Student: The target is an AlpA family phage regulatory protein from Moraxella, with this sequence: MTQDKPTTLPKDGMSRISQILPFLPIGKSTVWAWVKDGKFPAPIKLSPTVTVWRNSDIHDWLNAYGVQ

The starting binder is a nanobody of 123 residues: EVQLVESGGGLVQPGGSLRLSCAASGFTFSKYAMSWVRQAPGKGLEWVAVILAPDGLTDYVDSVKGRFTISRDNAKKSLYLQMNSLRAEDTAVYYCARVVRGPDGYGVSSGVRGQGTLVTVSS

Predicted starting complex, target first:
Amino acid sequence: MTQDKPTTLPKDGMSRISQILPFLPIGKSTVWAWVKDGKFPAPIKLSPTVTVWRNSDIHDWLNAYGVQ
Amino acid sequence: EVQLVESGGGLVQPGGSLRLSCAASGFTFSKYAMSWVRQAPGKGLEWVAVILAPDGLTDYVDSVKGRFTISRDNAKKSLYLQMNSLRAEDTAVYYCARVVRGPDGYGVSSGVRGQGTLVTVSS
Repeated sequence: MTQDKPTTLPKDGMSRISQILPFLPIGKSTVWAWVKDGKFPAPIKLSPTVTVWRNSDIHDWLNAYGVQ
Repeated sequence: EVQLVESGGGLVQPGGSLRLSCAASGFTFSKYAMSWVRQAPGKGLEWVAVILAPDGLTDYVDSVKGRFTISRDNAKKSLYLQMNSLRAEDTAVYYCARVVRGPDGYGVSSGVRGQGTLVTVSS
């Protein structure tokens, strides 16, 4: 481990890609590919330049795909 | 008791191939995302590949994409890594691990892994 990061993603609220990536078992390019393919939760566009995910959707995804 | 036992390592020349195996016991294998991580001499653990449960979706570190293939056999409780077009920089001890939640997300710091299997790629 090369960075000092939180051990858990918050259960509530919304997070940007940079905040969720450390908790995912996949890379950034795979996240976007799987959003397009329906294999990763769709984000919410709050503005043309602000894209977020519900933290609950990320936790549900991790549970569904066997990430404990 | 959870156990993961790696095998299949050895000495190969650059461009060669090896197939690694991991036998799992003591947990419901089919419910867990699994990963291969490696440790090169004098370096820390590096995530290599992941395979998710139950659908078997996969991802790889960029340096091995197109050369390595992760797979699993849930009935045999086994995880595999097919390694083709091996390079000197692939030399490492390879470990299989359960993917756990944490800052890196790839199971890099998992405490549940065996002794590993050594892969040496040398001309």

How does it sit on the target?

Tutor: Every structure and binding outcome here is computed, not measured. Numbering runs sequentially along each chain, without an antibody scheme.

All three binder loops meet the target's C-terminal end, where binder A53, A33 and R101 form backbone-to-backbone hydrogen bonds with target Y65, G66 and Q68, respectively. In CDR2, L52 and L57 lie against an aromatic patch that includes target W34 and Y65, while D59 hydrogen bonds to target T30 and the backbone of G27.

Student: Binder L57 rests against target W34, K39 and Y65. Is predicted binding lower or higher after L57→I?

Tutor: Lower, and the mutant cannot be placed reliably on the target. Isoleucine is as large as leucine but branches closer to the backbone, which may fit this patch poorly. The starting design stays.

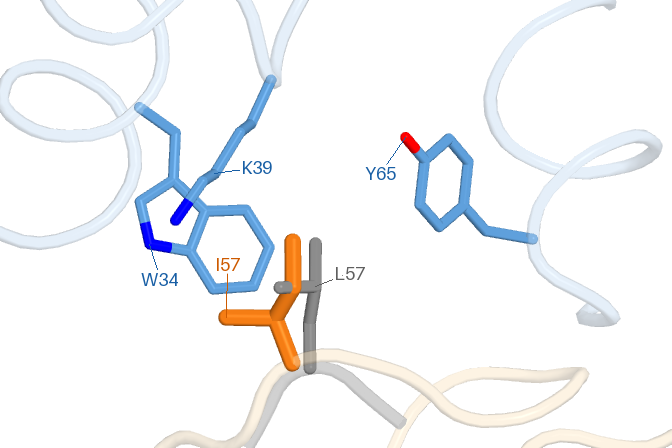
L57→I near target W34, K39 and Y65, with the old side chain gray, the new one orange and target residues blue. Here and below, any dashes link polar atoms that lie close in one sampled model; the discussion ignores those that don't recur across predictions.

Student: G102 in CDR3 grazes target T7 and F23. How does predicted affinity change with G102→L?

Tutor: Predicted affinity holds about steady. The leucine finds no lasting partner, and binder L52 loses contact with target P25. The added bulk seems to go unused, so glycine stays.

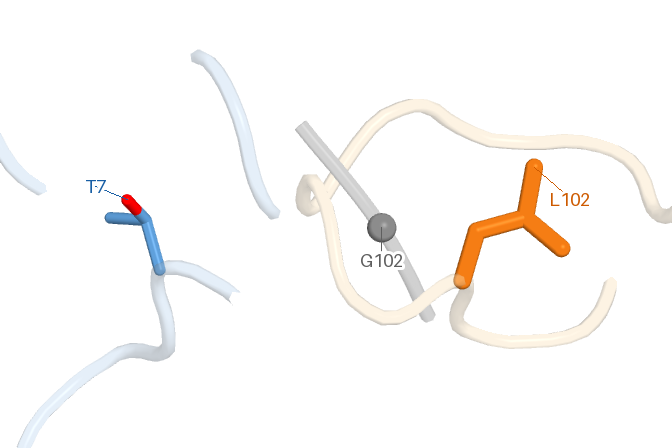
G102→L, shown with target T7.

Student: V99 in CDR3 lies against target V67. Does V99→I make the binder bind better?

Tutor: No, predicted binding stays about the same. Isoleucine keeps that contact and also reaches target P25. There is apparently room for another carbon but little reward for it, and valine is retained.

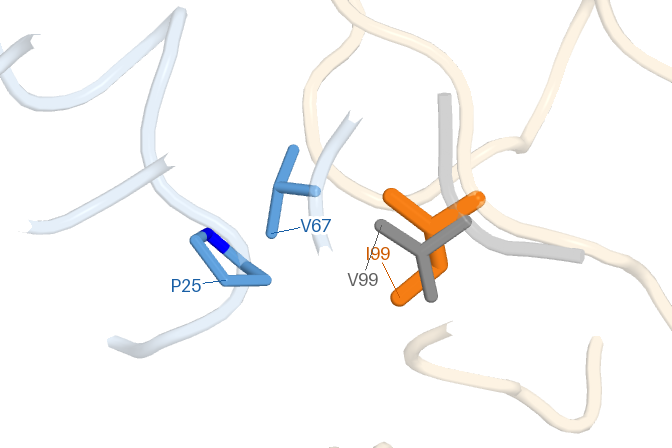
V99→I beside target P25 and V67.

Student: P54 in CDR2 just brushes target A64. Is P54→K a gain or a loss for binding?

Tutor: A large predicted gain, making this the best design so far. Lysine lies against target Y65, and neighbouring binder D55 gains a hydrogen bond to that tyrosine, though binder L52 loses touch with target P25. Lysine's long chain can cover an aromatic ring, and removing a rigid proline may also let the loop settle.

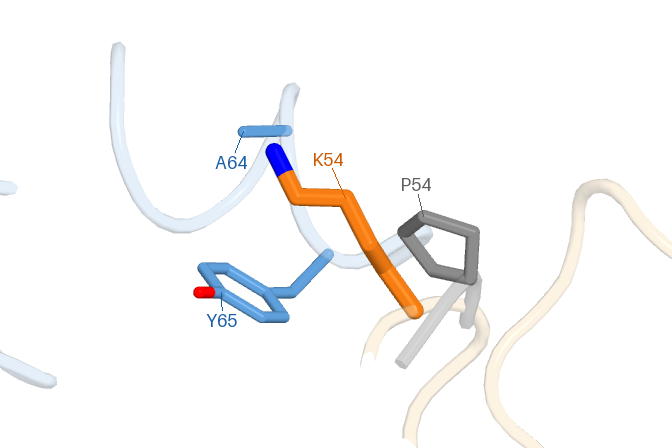
P54→K beside target A64 and Y65.

Student: A33 in CDR1 shares a backbone hydrogen bond with target G66. With K54 carried forward, is binding lower or higher after A33→Q?

Tutor: Much lower in the prediction, with no trustworthy bound arrangement. Backbone pairing brings the chains close, probably leaving too little room for glutamine. Alanine stays.

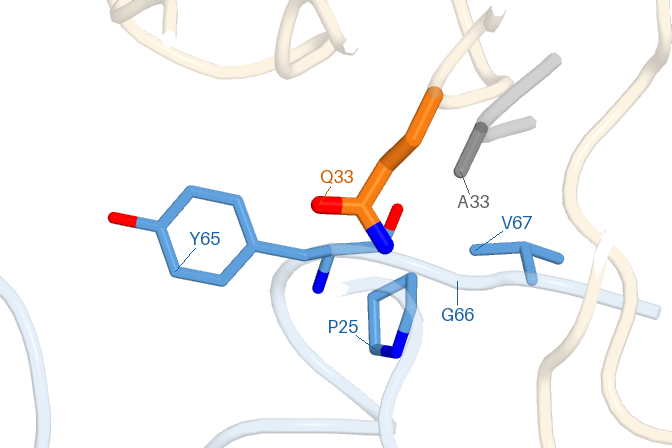
A33→Q among target P25, Y65, G66 and V67.

Student: V100 in CDR3 has only glancing contact with target V67 and Q68. Describe the change in predicted affinity from V100→S.

Tutor: Predicted affinity is essentially level, so valine remains. Serine skims the same residues, suggesting that this side chain matters little. Binder Y106 loses its hydrogen bonds to the backbone of target I26 and G27, at no evident cost.

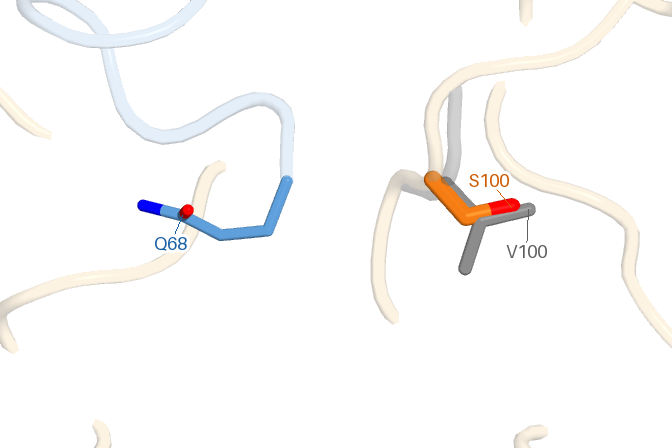
V100→S, shown with target Q68.

Student: Binder K54 leans on target Y65. Does K54→M improve binding?

Tutor: No, it is predicted to bind worse, and lysine is kept. Methionine also lies against Y65, so the contacts do not explain the drop. Both side chains are long and flexible, which hints that lysine's charged tip contributes.

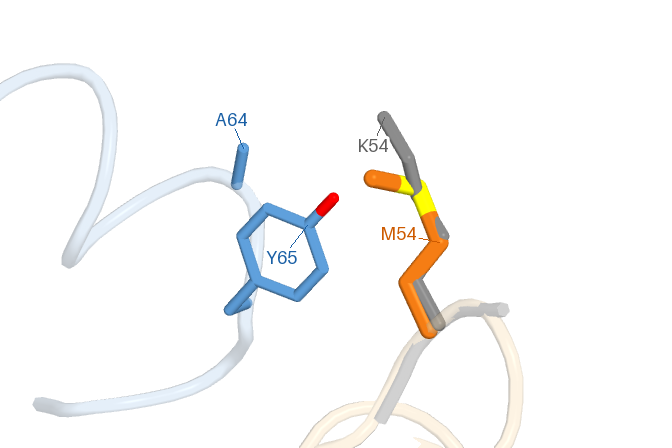
K54→M next to target A64 and Y65.

Student: D55 in CDR2 both touches target Y65 and hydrogen bonds to it. Would you call D55→G a gain or a loss?

Tutor: A predicted loss. Glycine makes no consistent target contact, and a new contact between binder K54 and target A64 does not compensate. Losing the hold on Y65 is the likely cause, perhaps along with a floppier loop. Aspartate stays.

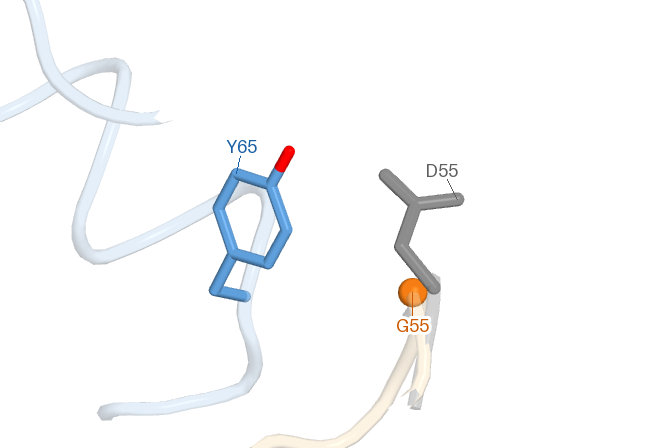
D55→G, shown with target Y65.

Student: G105 in CDR3 makes a backbone hydrogen bond with target P22. Is binding lower or higher after G105→M?

Tutor: Neither; it is computed to be essentially the same. Methionine nestles against target P22 and F23, but the hydrogen bond is gone. The two effects may cancel, and the mutation is not kept.

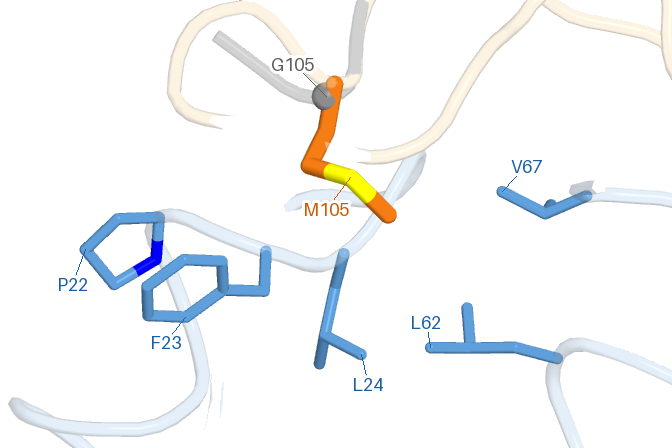
G105→M with target P22, F23, L24, L62 and V67.

Student: Back to binder K54, against target Y65. What happens to predicted affinity with K54→E?

Tutor: Predicted affinity falls sharply, so lysine remains. Glutamate still meets Y65. Binder Y106 loses its hydrogen bond to the backbone of target G27, but V100→S loses that too without harm. The reversed charge is a likelier cause, although the contacts show no charged partner.

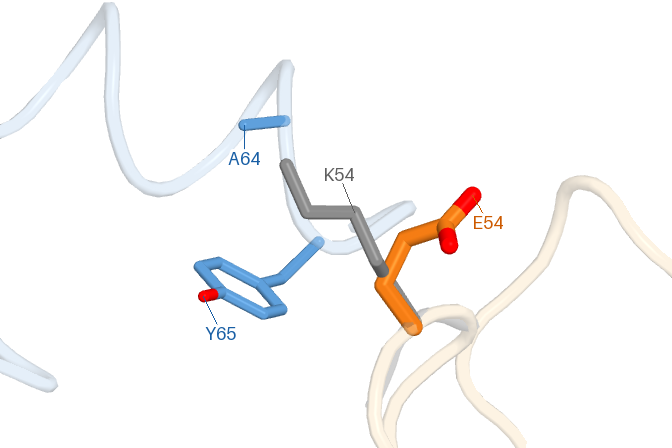
K54→E alongside target A64 and Y65.

Student: S110 in CDR3 has no persistent contact with the target. Does S110→Y help binding?

Tutor: Yes, predicted binding goes up, and this becomes the best design so far. Tyrosine only grazes target P25. Meanwhile binder G105 loses its backbone hydrogen bond with target P22, and binder Y106 loses both its contact with target P25 and its hydrogen bond to the I26 backbone. These changes do not explain the gain; the ring may shift how CDR3 sits.

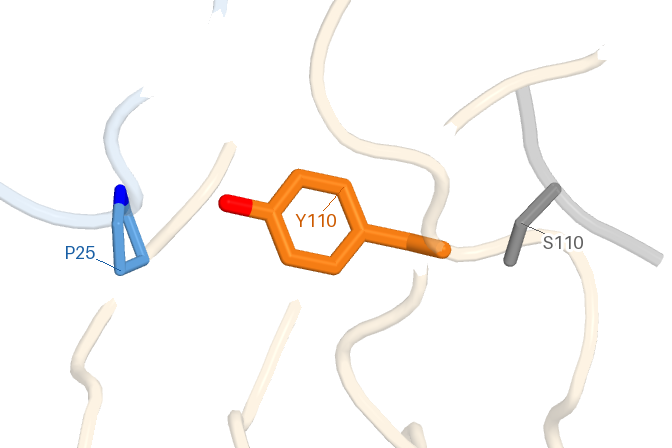
S110→Y near target P25, with the old binder laid onto the new pose.

Student: The binder now carries K54 and Y110. Its R101, in CDR3, hydrogen bonds to target H59, contacts L62, V67 and Q68, and pairs backbones with Q68. Is R101→D a gain or a loss?

Tutor: A heavy predicted loss. Aspartate keeps only the contact and backbone bond with Q68. It is probably too short to stretch across L62 to H59, and it reverses the charge as well. Arginine stays.

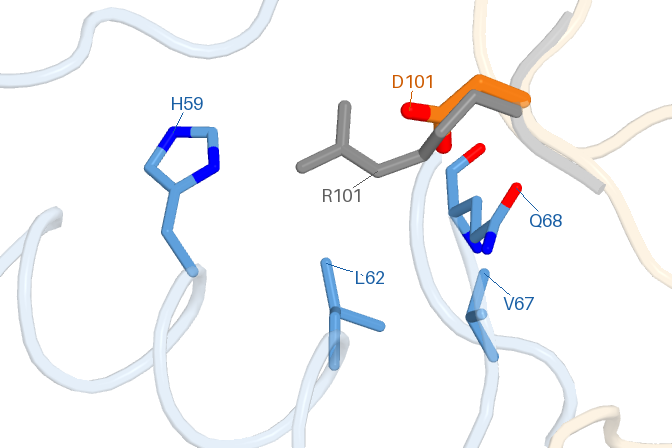
R101→D with target H59, L62, V67 and Q68.

Student: Binder K54 still lies along target Y65. Is binding lower or higher after K54→I?

Tutor: Far lower, as modelled, so lysine is retained. Isoleucine touches Y65 too, leaving no clear explanation in the contacts. It lacks the charge, and its branching near the backbone may suit this loop poorly.

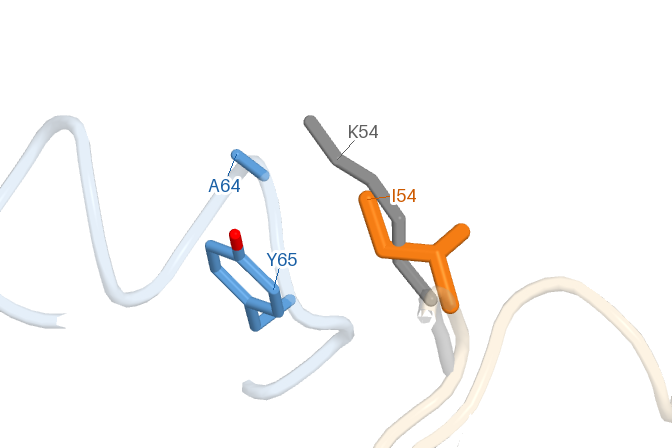
K54→I beside target A64 and Y65.

Student: Binder L57 still contacts target W34, K39 and Y65. How does predicted affinity respond to L57→I in the best design so far?

Tutor: Predicted affinity drops steeply, again without a dependable placement on the target. Seeing a loss in two backgrounds suggests that this patch needs leucine's shape as well as its hydrophobicity. Leucine stays.

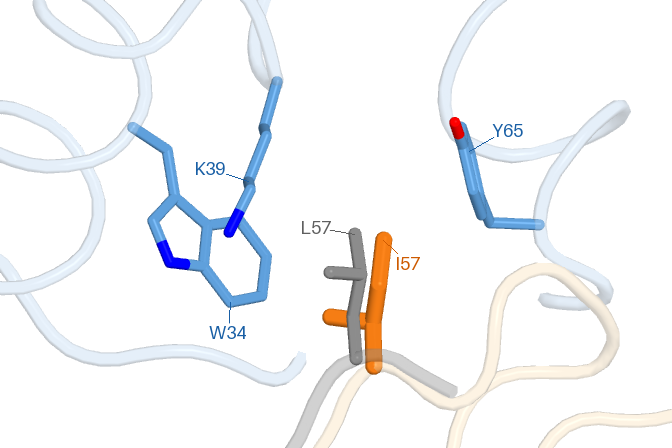
L57→I with target W34, K39 and Y65.

Student: V108 in CDR3 touches target L24 and shares a backbone hydrogen bond with P22. Does V108→I make it bind better?

Tutor: Yes, modelled binding improves, and this mutant is now the best design so far. Isoleucine gives up the P22 bond but rests against both target F23 and L24. Its extra carbon probably covers this hydrophobic stretch more fully.

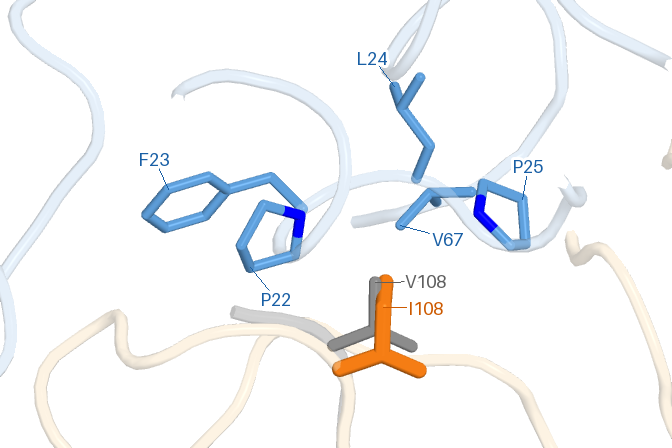
V108→I among target P22, F23, L24, P25 and V67.

Student: With I108 carried forward, binder A33 still pairs with the backbone of target G66. Is A33→R a gain or a loss?

Tutor: A large predicted loss, and no convincing complex emerges. Like glutamine, arginine is much longer and more polar than alanine, and it probably forces the paired backbones apart. Alanine is kept.

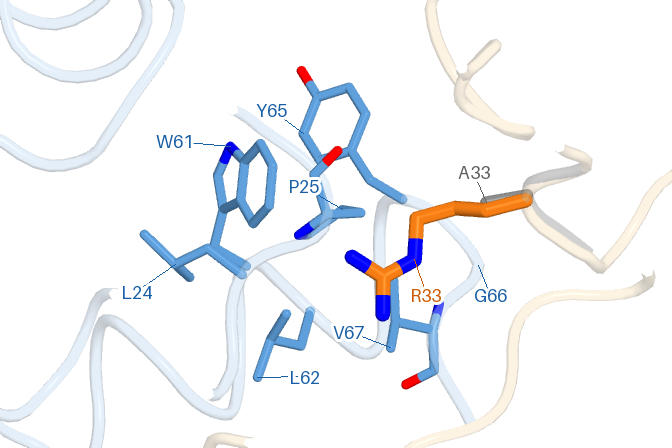
A33→R laid onto the earlier design's pose, with target residues including P25, W61, Y65 and G66.

Student: Binder K54 sits against target Y65. Describe what the reversion K54→P does to predicted affinity.

Tutor: Predicted affinity falls a long way. Proline merely brushes target A64, binder D55 loses both its contact and its hydrogen bond with Y65, and binder K31 loses a backbone hydrogen bond to target Q68. Binder I108 gains one with target P22. Position 54 seems to act partly by positioning its neighbour D55, and lysine stays.

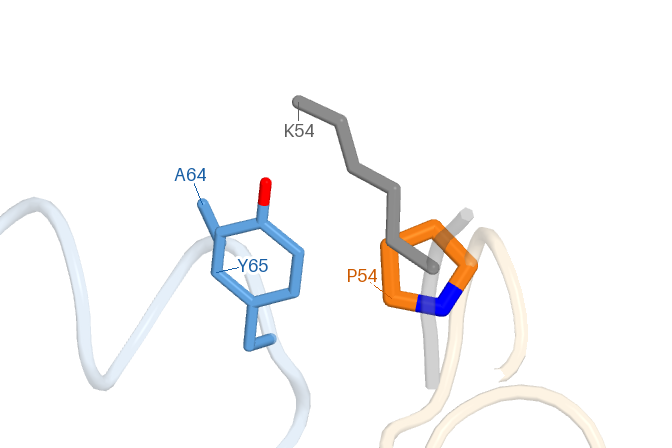
K54→P near target A64 and Y65.

Student: Binder R101 here hydrogen bonds to target H59 and N63, touches L62 and Q68, and pairs backbones with Q68. Is binding lower or higher after R101→Y?

Tutor: Lower, by prediction, so arginine remains. Tyrosine keeps the backbone bond and contacts target F23, V67 and Q68, but loses H59, L62 and N63. Binder I108 again gains its bond with target P22, while binder K31 loses its bond to Q68. Ring contacts apparently cannot replace arginine's hydrogen bonds to the target helix.

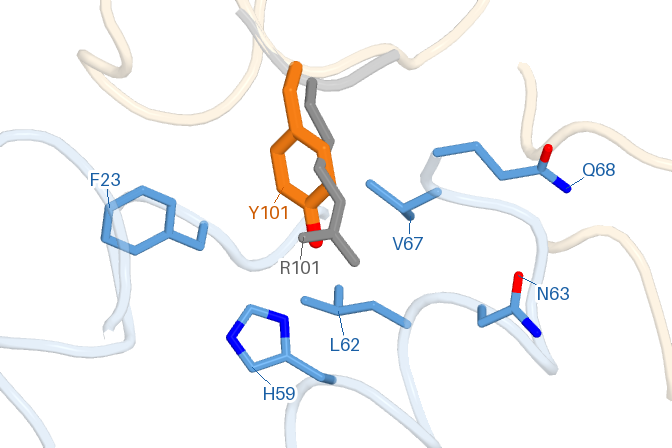
R101→Y with target F23, H59, L62, N63, V67 and Q68.

Student: Binder A33 retains its backbone bond with target G66. Does A33→Q improve binding in this background?

Tutor: No, it is predicted to bind far worse, and its position on the target is again uncertain. The mutations elsewhere seem to make no extra room here, so alanine stays.

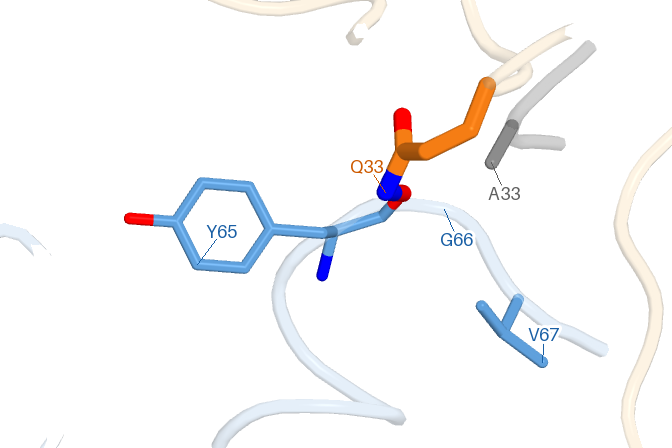
A33→Q beside target Y65, G66 and V67.

Student: Which design is best overall?

Tutor: The one with P54→K + S110→Y + V108→I. It has a confidently modelled interface and is predicted to bind far better than the start. Its sequence is: EVQLVESGGGLVQPGGSLRLSCAASGFTFSKYAMSWVRQAPGKGLEWVAVILAKDGLTDYVDSVKGRFTISRDNAKKSLYLQMNSLRAEDTAVYYCARVVRGPDGYGISYGVRGQGTLVTVSS

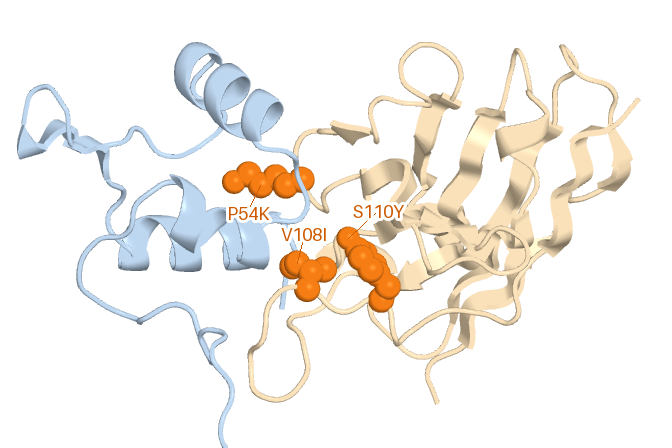
The whole final complex, with the target pale blue, the binder pale orange and the side chains from P54→K + S110→Y + V108→I as orange spheres.

Student: What does this target want from a binder?

Tutor: The predictions favor backbone pairing with target Y65, G66 and Q68 through binder positions 53, 33 and 101. They prefer a small alanine at 33, and at 101 a long arginine that hydrogen bonds to target H59 and N63.

Around target Y65, they favor lysine at binder 54, a hydrogen-bonding aspartate at 55 and leucine at 57. Binder L52 and D59 also make several contacts, though no mutant tests them. In CDR3, isoleucine at 108 suits target F23 and L24, and tyrosine at 110 helps for unclear reasons. The mutations tried at 99, 100, 102 and 105 make little difference.

The predictions argue against long side chains at binder 33, isoleucine at 57, glycine at 55, and aspartate or tyrosine at 101. At 54 they disfavor methionine, and more strongly proline, glutamate and isoleucine.